Side-chain substitutions in a minibinder for CinA

The target was competence/damage-inducible protein CinA from Atopobiaceae, possibly a single domain of it.

Target sequence: MFSEEVLKEAQSVISDALASGITVASAESCTGGLVAGALTAISGSSSVLKGSVVSYTIEIKQKVLGVSKDIFDEPSLGAVSEPCAAQMASGVRDVIGSDIAVSVTGIAGPTGEEPGKPVGTVWFGINSKNFTHTVCKHFSGNREQVREAAVLQALQLIHEAIVKA

Starting design, an 80-residue minibinder: SEELKRLLKIVKELIEIAANKKLSEEEIKKIKEIGDKIMDILNKLPWDLSKEEAKLKSMSLEYIPETMWYLQKQERELKQ

Modelled complex:
């Protein structure tokens, strides 16, 4: 079940996307499909969400989303990084064929921190034909709280992108 | 552009402090608050930044999680 706050934001996304004729996609890692889940909880979502990719492993980020191998070869970058989030978003938009795409990649915990990237570090990408934008957040809380906060942030980015479209 | 250079300078100072100084619980909270405010400012920048501005934003955003990583290590030591 999603919180009232998440469902309200998802409703706003679906309503505004329907009004504008805009379709969306998501590329998810640490959220495990929950962004798509929040959207599909809303009536009318089938006209808005074209599809999603859960690219949980580096291999799938490369094979399905086309994220560059160079990102994973660079020790300071990796899966939880700005360029990875940017390429996940553009990759899923291309593969799915949506107008807008969001990506989410991060460390939900309780383990998995990396040097310089604590638990709660989450990068987001938002992509359309007109722009690529990235956001970084450091969320507090346990795994469930981090994942839910990331879902809300992703929905807010989609909503902002629809308004800017 | 000058604002972004100033923000970058501030986040470099935050990471220097977090990495090199023993901090109290109150000091850790203050640095987290400053880092969070700067992160919020950077995330709300226009989506049509120049290449130079986008680079400054990106560098600054990467330093903040690193600061939080050092602060988290100190928090564990305080629990000991």

All structures and outcomes described here were predicted by computation, and none was measured.

The binder's second helix lay against a target strand, with Met39 and Asn43 meeting the target's Val135 to Lys137. In the following loop, binder Trp47 rested among target residues including Phe131, His133 and Lys164. The third helix ran from the target's Glu82, past Trp123 and His138, to its loop at Glu113 to Pro118. Each variant was made from, and compared with, the best design so far, called the working design.

Leu61→Arg, in the third helix, was predicted to impair binding severely. Leucine had packed against the target's Trp123, and with arginine no reliable pose emerged. The long, charged side chain may have been hard to accommodate in this version of the binder, but there were no contacts to confirm that.

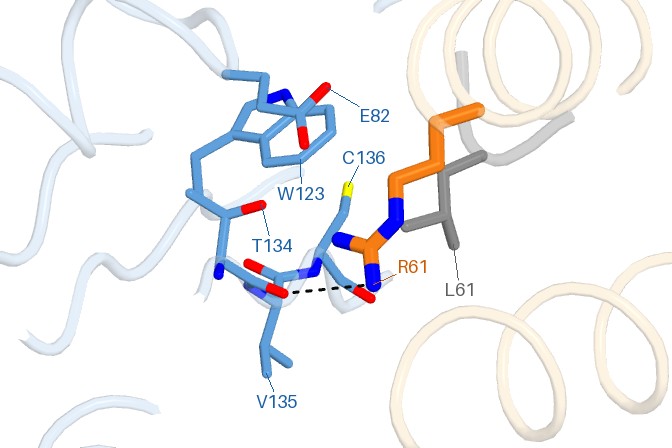
Leu61→Arg near target Glu82, Trp123 and Thr134, with the old side chain gray, the new one orange and target residues blue. Throughout, dashed lines are the polar contacts of just the one model drawn; the text follows the consensus of the predictions, so the two can differ.

Pro65→Asn was computed to be favorable and entered the working design. Proline had rested on the target's Thr121, whereas asparagine hydrogen-bonded to its His138. Binder Met39 also reached that histidine, and binder Glu62 no longer sat close to the like-charged target Glu82, although binder Glu66 lost a backbone hydrogen bond to target Gly116. The gain may reflect both the new polar contact and the removal of a proline from a helix.

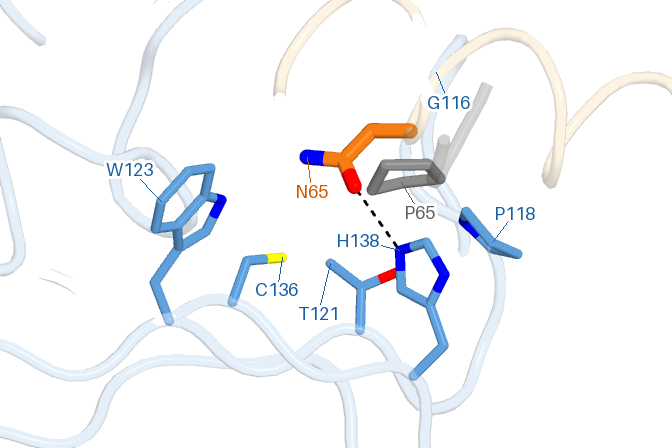
Pro65→Asn with target Thr121, Trp123 and His138.

With Trp47→Tyr and Leu61→Arg together, the modelled interaction got stronger, and both were kept. Tyrosine covered less of the target than tryptophan had, retaining Phe131, His133 and Lys164 but losing the hydrogen bond to His133. Arginine preserved the packing on target Trp123 and added a salt bridge to Glu82 and hydrogen bonds to the side chain and backbone of Thr134. Binder Lys57 and Ser58 gave up their bonds to those same two residues, while binder Gln72 gained contact with target Val119. Arginine had failed in the starting design, so its fit apparently depended on Asn65, Tyr47 or both; this variant could not divide the credit between its two substitutions.

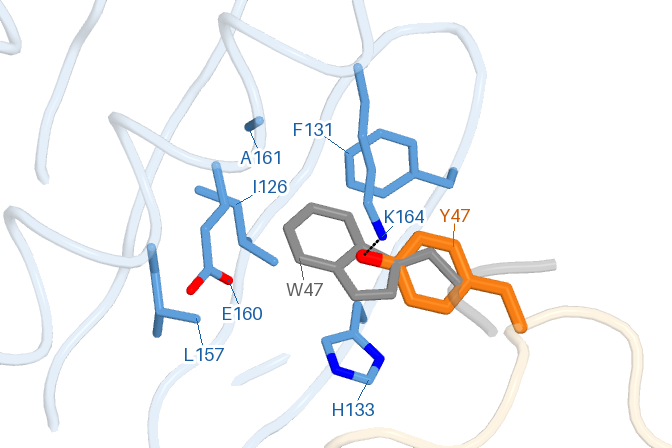
Trp47→Tyr with target Phe131, His133 and Lys164.

The pair Asn65→Tyr and Met68→Leu was predicted to bind far worse. Both original residues had touched the target's His138, asparagine through a hydrogen bond, and the variant had no dependable pose. A bulky ring or a branched leucine might have crowded this spot, but their effects were not separated.

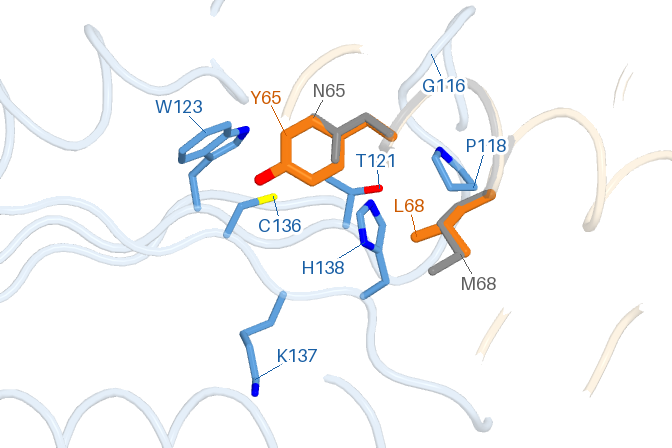
Asn65→Tyr and Met68→Leu, laid onto the earlier design's pose, near target Thr121, Trp123 and His138.

Combining Arg61→His with Asn65→Tyr was computed to be strongly unfavorable. No convincing complex formed once the residues bonding to target Glu82, Thr134 and His138 had been replaced. Tyr65 was common to this variant and the previous one, which made it a suspect, though the shorter, mostly neutral histidine could also have been responsible.

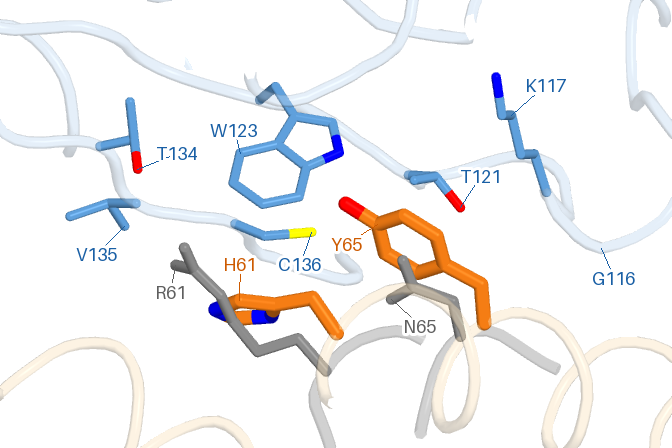
Arg61→His and Asn65→Tyr near target Thr121, Trp123 and Thr134.

Tyr47→Lys made the modelled interaction much weaker. The ring had lain against the target's Phe131, His133 and Lys164, and without it the binder's placement became uncertain. Lysine offers no flat aromatic face and would bring a positive charge near target Lys164, either of which could explain the loss.

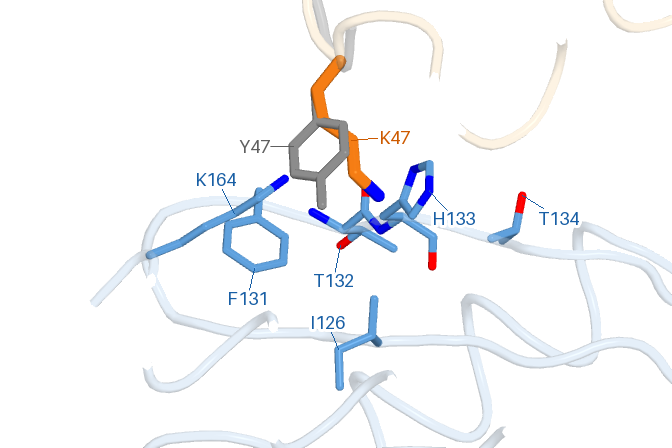
Tyr47→Lys, laid onto the earlier design's pose, near target Phe131, His133 and Lys164.

Glu66→Met was predicted to improve binding and was carried forward. Glutamate had only grazed the target's Gly116. Methionine packed against its Pro115, and binder Asn65 gained contact with Gly116. A flexible, nonpolar side chain probably suited the proline ring better than a carboxylate did.

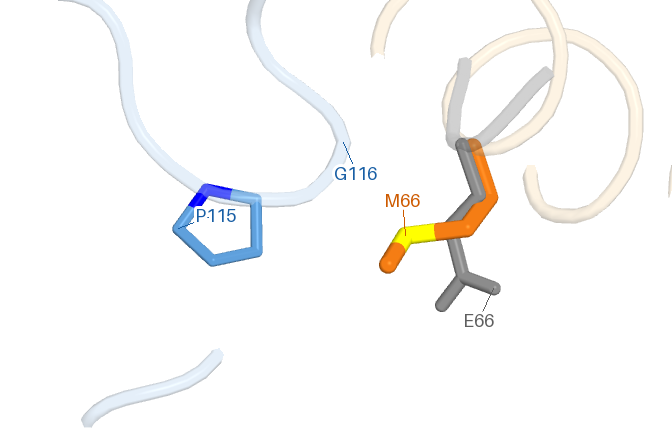
Glu66→Met beside target Pro115 and Gly116.

Arg61→Ile was computed to be unfavorable. Isoleucine still packed on the target's Trp123 but could make neither the salt bridge to Glu82 nor the hydrogen bonds to Thr134. This suggested that, in the working design, arginine contributed more than packing.

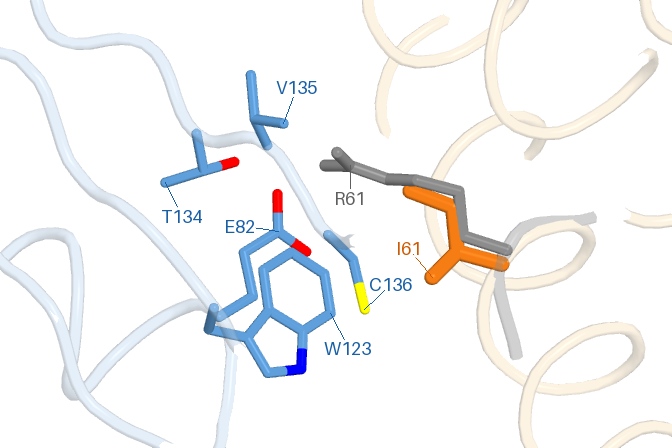
Arg61→Ile with target Glu82, Trp123 and Thr134.

A variant carrying Lys57→Met and Met66→Gln was predicted to bind worse. Lys57 had only brushed the target's His133, and its replacement found no lasting contact. Gln66 skimmed target Pro115 and Gly116 where methionine had packed on the proline, and binder Arg76 lost a hydrogen bond to the backbone of target Pro110. Looser contact with this loop was a plausible cause, though neither substitution was tested alone.

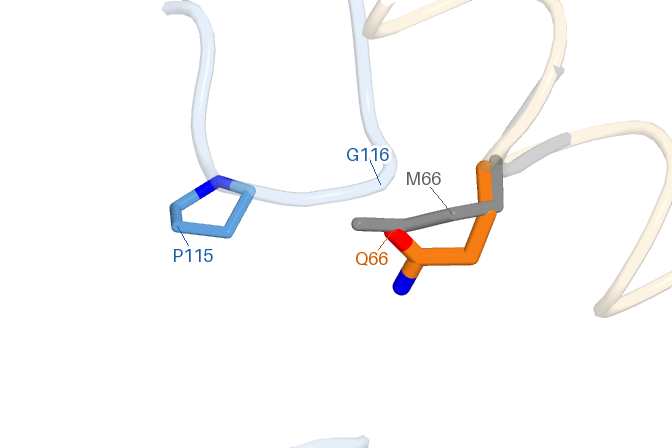
Met66→Gln beside target Pro115 and Gly116.

The modelled interaction weakened with Arg61→Gln. Glutamine kept the contact with target Trp123 but made none of arginine's bonds to Glu82 and Thr134. Polarity alone did not seem sufficient, and arginine's reach and charge probably both mattered.

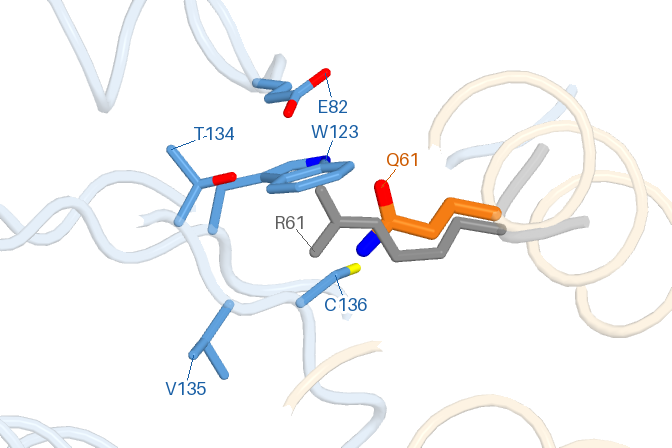
Arg61→Gln with target Glu82, Trp123 and Thr134.

Asp36→Ser, in the second helix, left predicted binding essentially unchanged and was not adopted. Aspartate had hardly reached the target's His138, and serine made no persistent contact, consistent with a position at the margin of the interface.

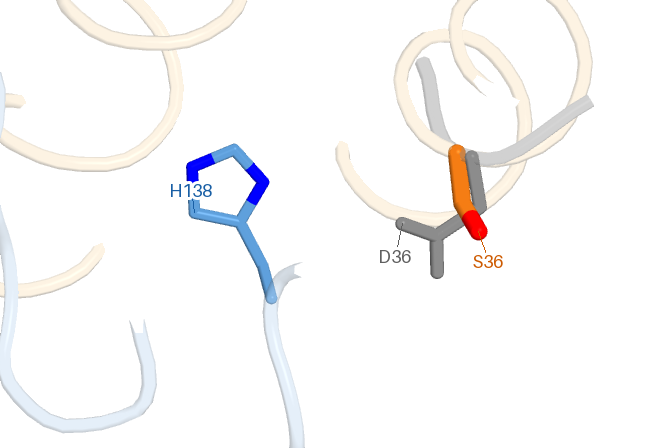
Asp36→Ser near target His138.

Trp69→Tyr was computed to be about neutral, so tryptophan stayed. Tyrosine lost the hydrogen bond to the backbone of target Glu114 but still covered Glu114, Pro115, Gly116 and Pro118. Aromatic packing on this loop appeared to matter more than that bond.

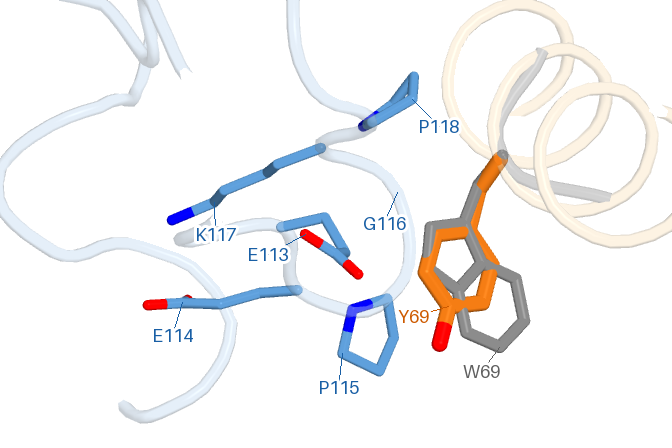
Trp69→Tyr against the target loop from Glu113 to Pro118.

For Gln72→Leu, the prediction was much worse binding. Glutamine had packed on the target's Pro118 and Val119 and hydrogen-bonded to the Val119 backbone. Leucine kept only Pro118, and binder Arg76 lost its bond to target Pro110. The amide probably anchored this end of the helix by satisfying an exposed backbone group, which a hydrocarbon cannot do.

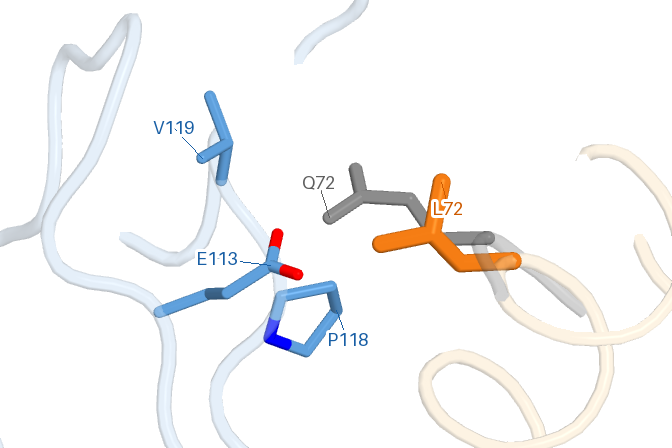
Gln72→Leu with target Glu113, Pro118 and Val119.

Met39→Trp together with Met66→Val was predicted to impair binding greatly. The methionines had packed on the target's Cys136 and Pro115, respectively, and the variant could not be placed with confidence. Tryptophan may have been too large, or valine too short and poorly suited to a helix; the cause remained unresolved.

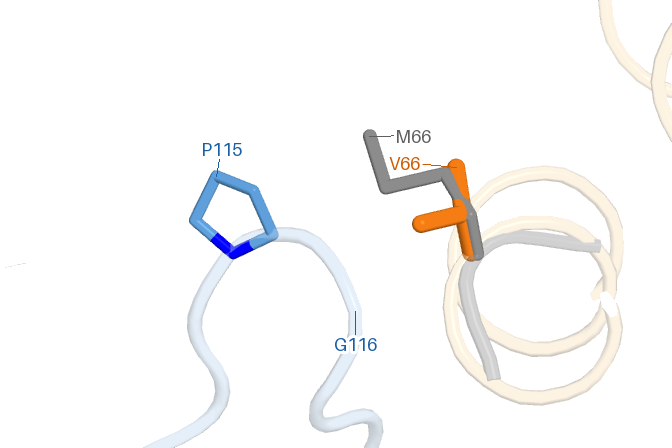
Met66→Val, laid onto the earlier design's pose, beside target Pro115 and Gly116.

Trp69→Leu weakened the modelled interaction sharply. Leucine still touched target Pro115, Gly116 and Pro118, and reached Glu113, but lost Glu114. Binder Asn65, Met66 and Arg76 each lost a contact with the same target loop as well. Since tyrosine had been tolerated, a broad ring seemed necessary to keep the helix seated there.

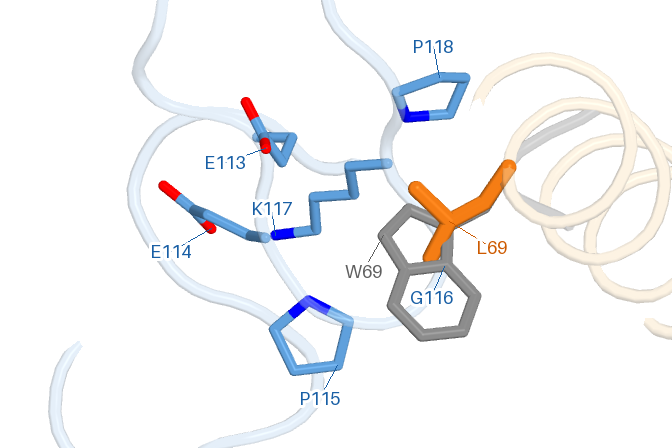
Trp69→Leu against the target loop from Glu113 to Pro118.

Trp69→Val was computed to be highly unfavorable. The packing along target Glu114 to Pro118 gave way to no trustworthy pose at all. Valine is smaller still than leucine and presumably could not cover the loop.

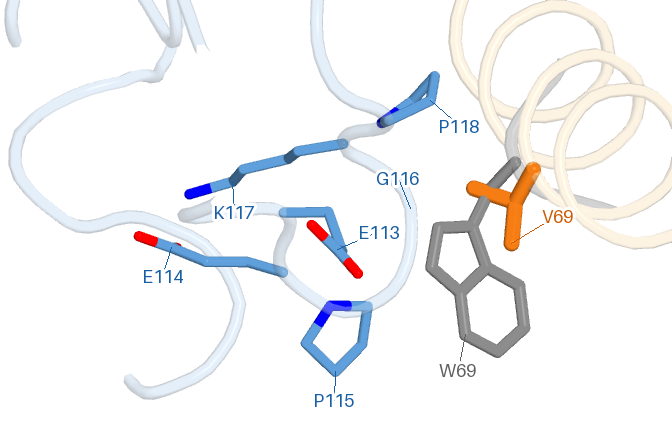
Trp69→Val, laid onto the earlier design's pose, near target Glu113 to Pro118.

The best design overall carried Trp47→Tyr, Leu61→Arg, Pro65→Asn and Glu66→Met. It had a confidently modelled interface and was predicted to bind far better than the starting design.

Final sequence: SEELKRLLKIVKELIEIAANKKLSEEEIKKIKEIGDKIMDILNKLPYDLSKEEAKLKSMSREYINMTMWYLQKQERELKQ

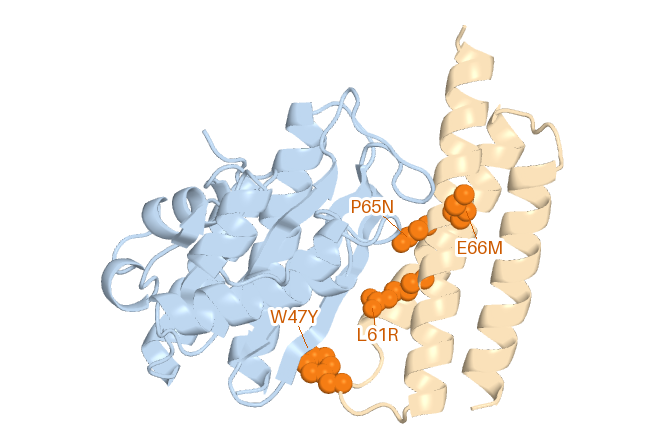
The final complex, with the target pale blue, the binder pale orange and the side chains that differ from the start as orange spheres.

Against this target, the predictions favored an aromatic residue at binder position 47 for the patch around target Phe131 and His133. At binder position 61 they favored arginine, linking target Glu82, Trp123 and Thr134, but only in a design that also had Tyr47 and Asn65, the latter bonding to target His138. The target's proline-rich loop was best met by methionine at binder position 66, tryptophan or tyrosine at 69, and glutamine at 72 for the backbone of target Val119. Binder Met39, Asn43, Met68 and Arg76 completed the interface without being varied individually, while position 36 appeared to matter little.

The predictions argued against lysine at binder position 47, isoleucine or glutamine in place of a well-seated Arg61, aliphatic residues at 69 and leucine at 72. Tyr65, Leu68, His61, Trp39, Met57 and Val66 or Gln66 appeared only in unfavorable pairs, so the evidence against each was less certain.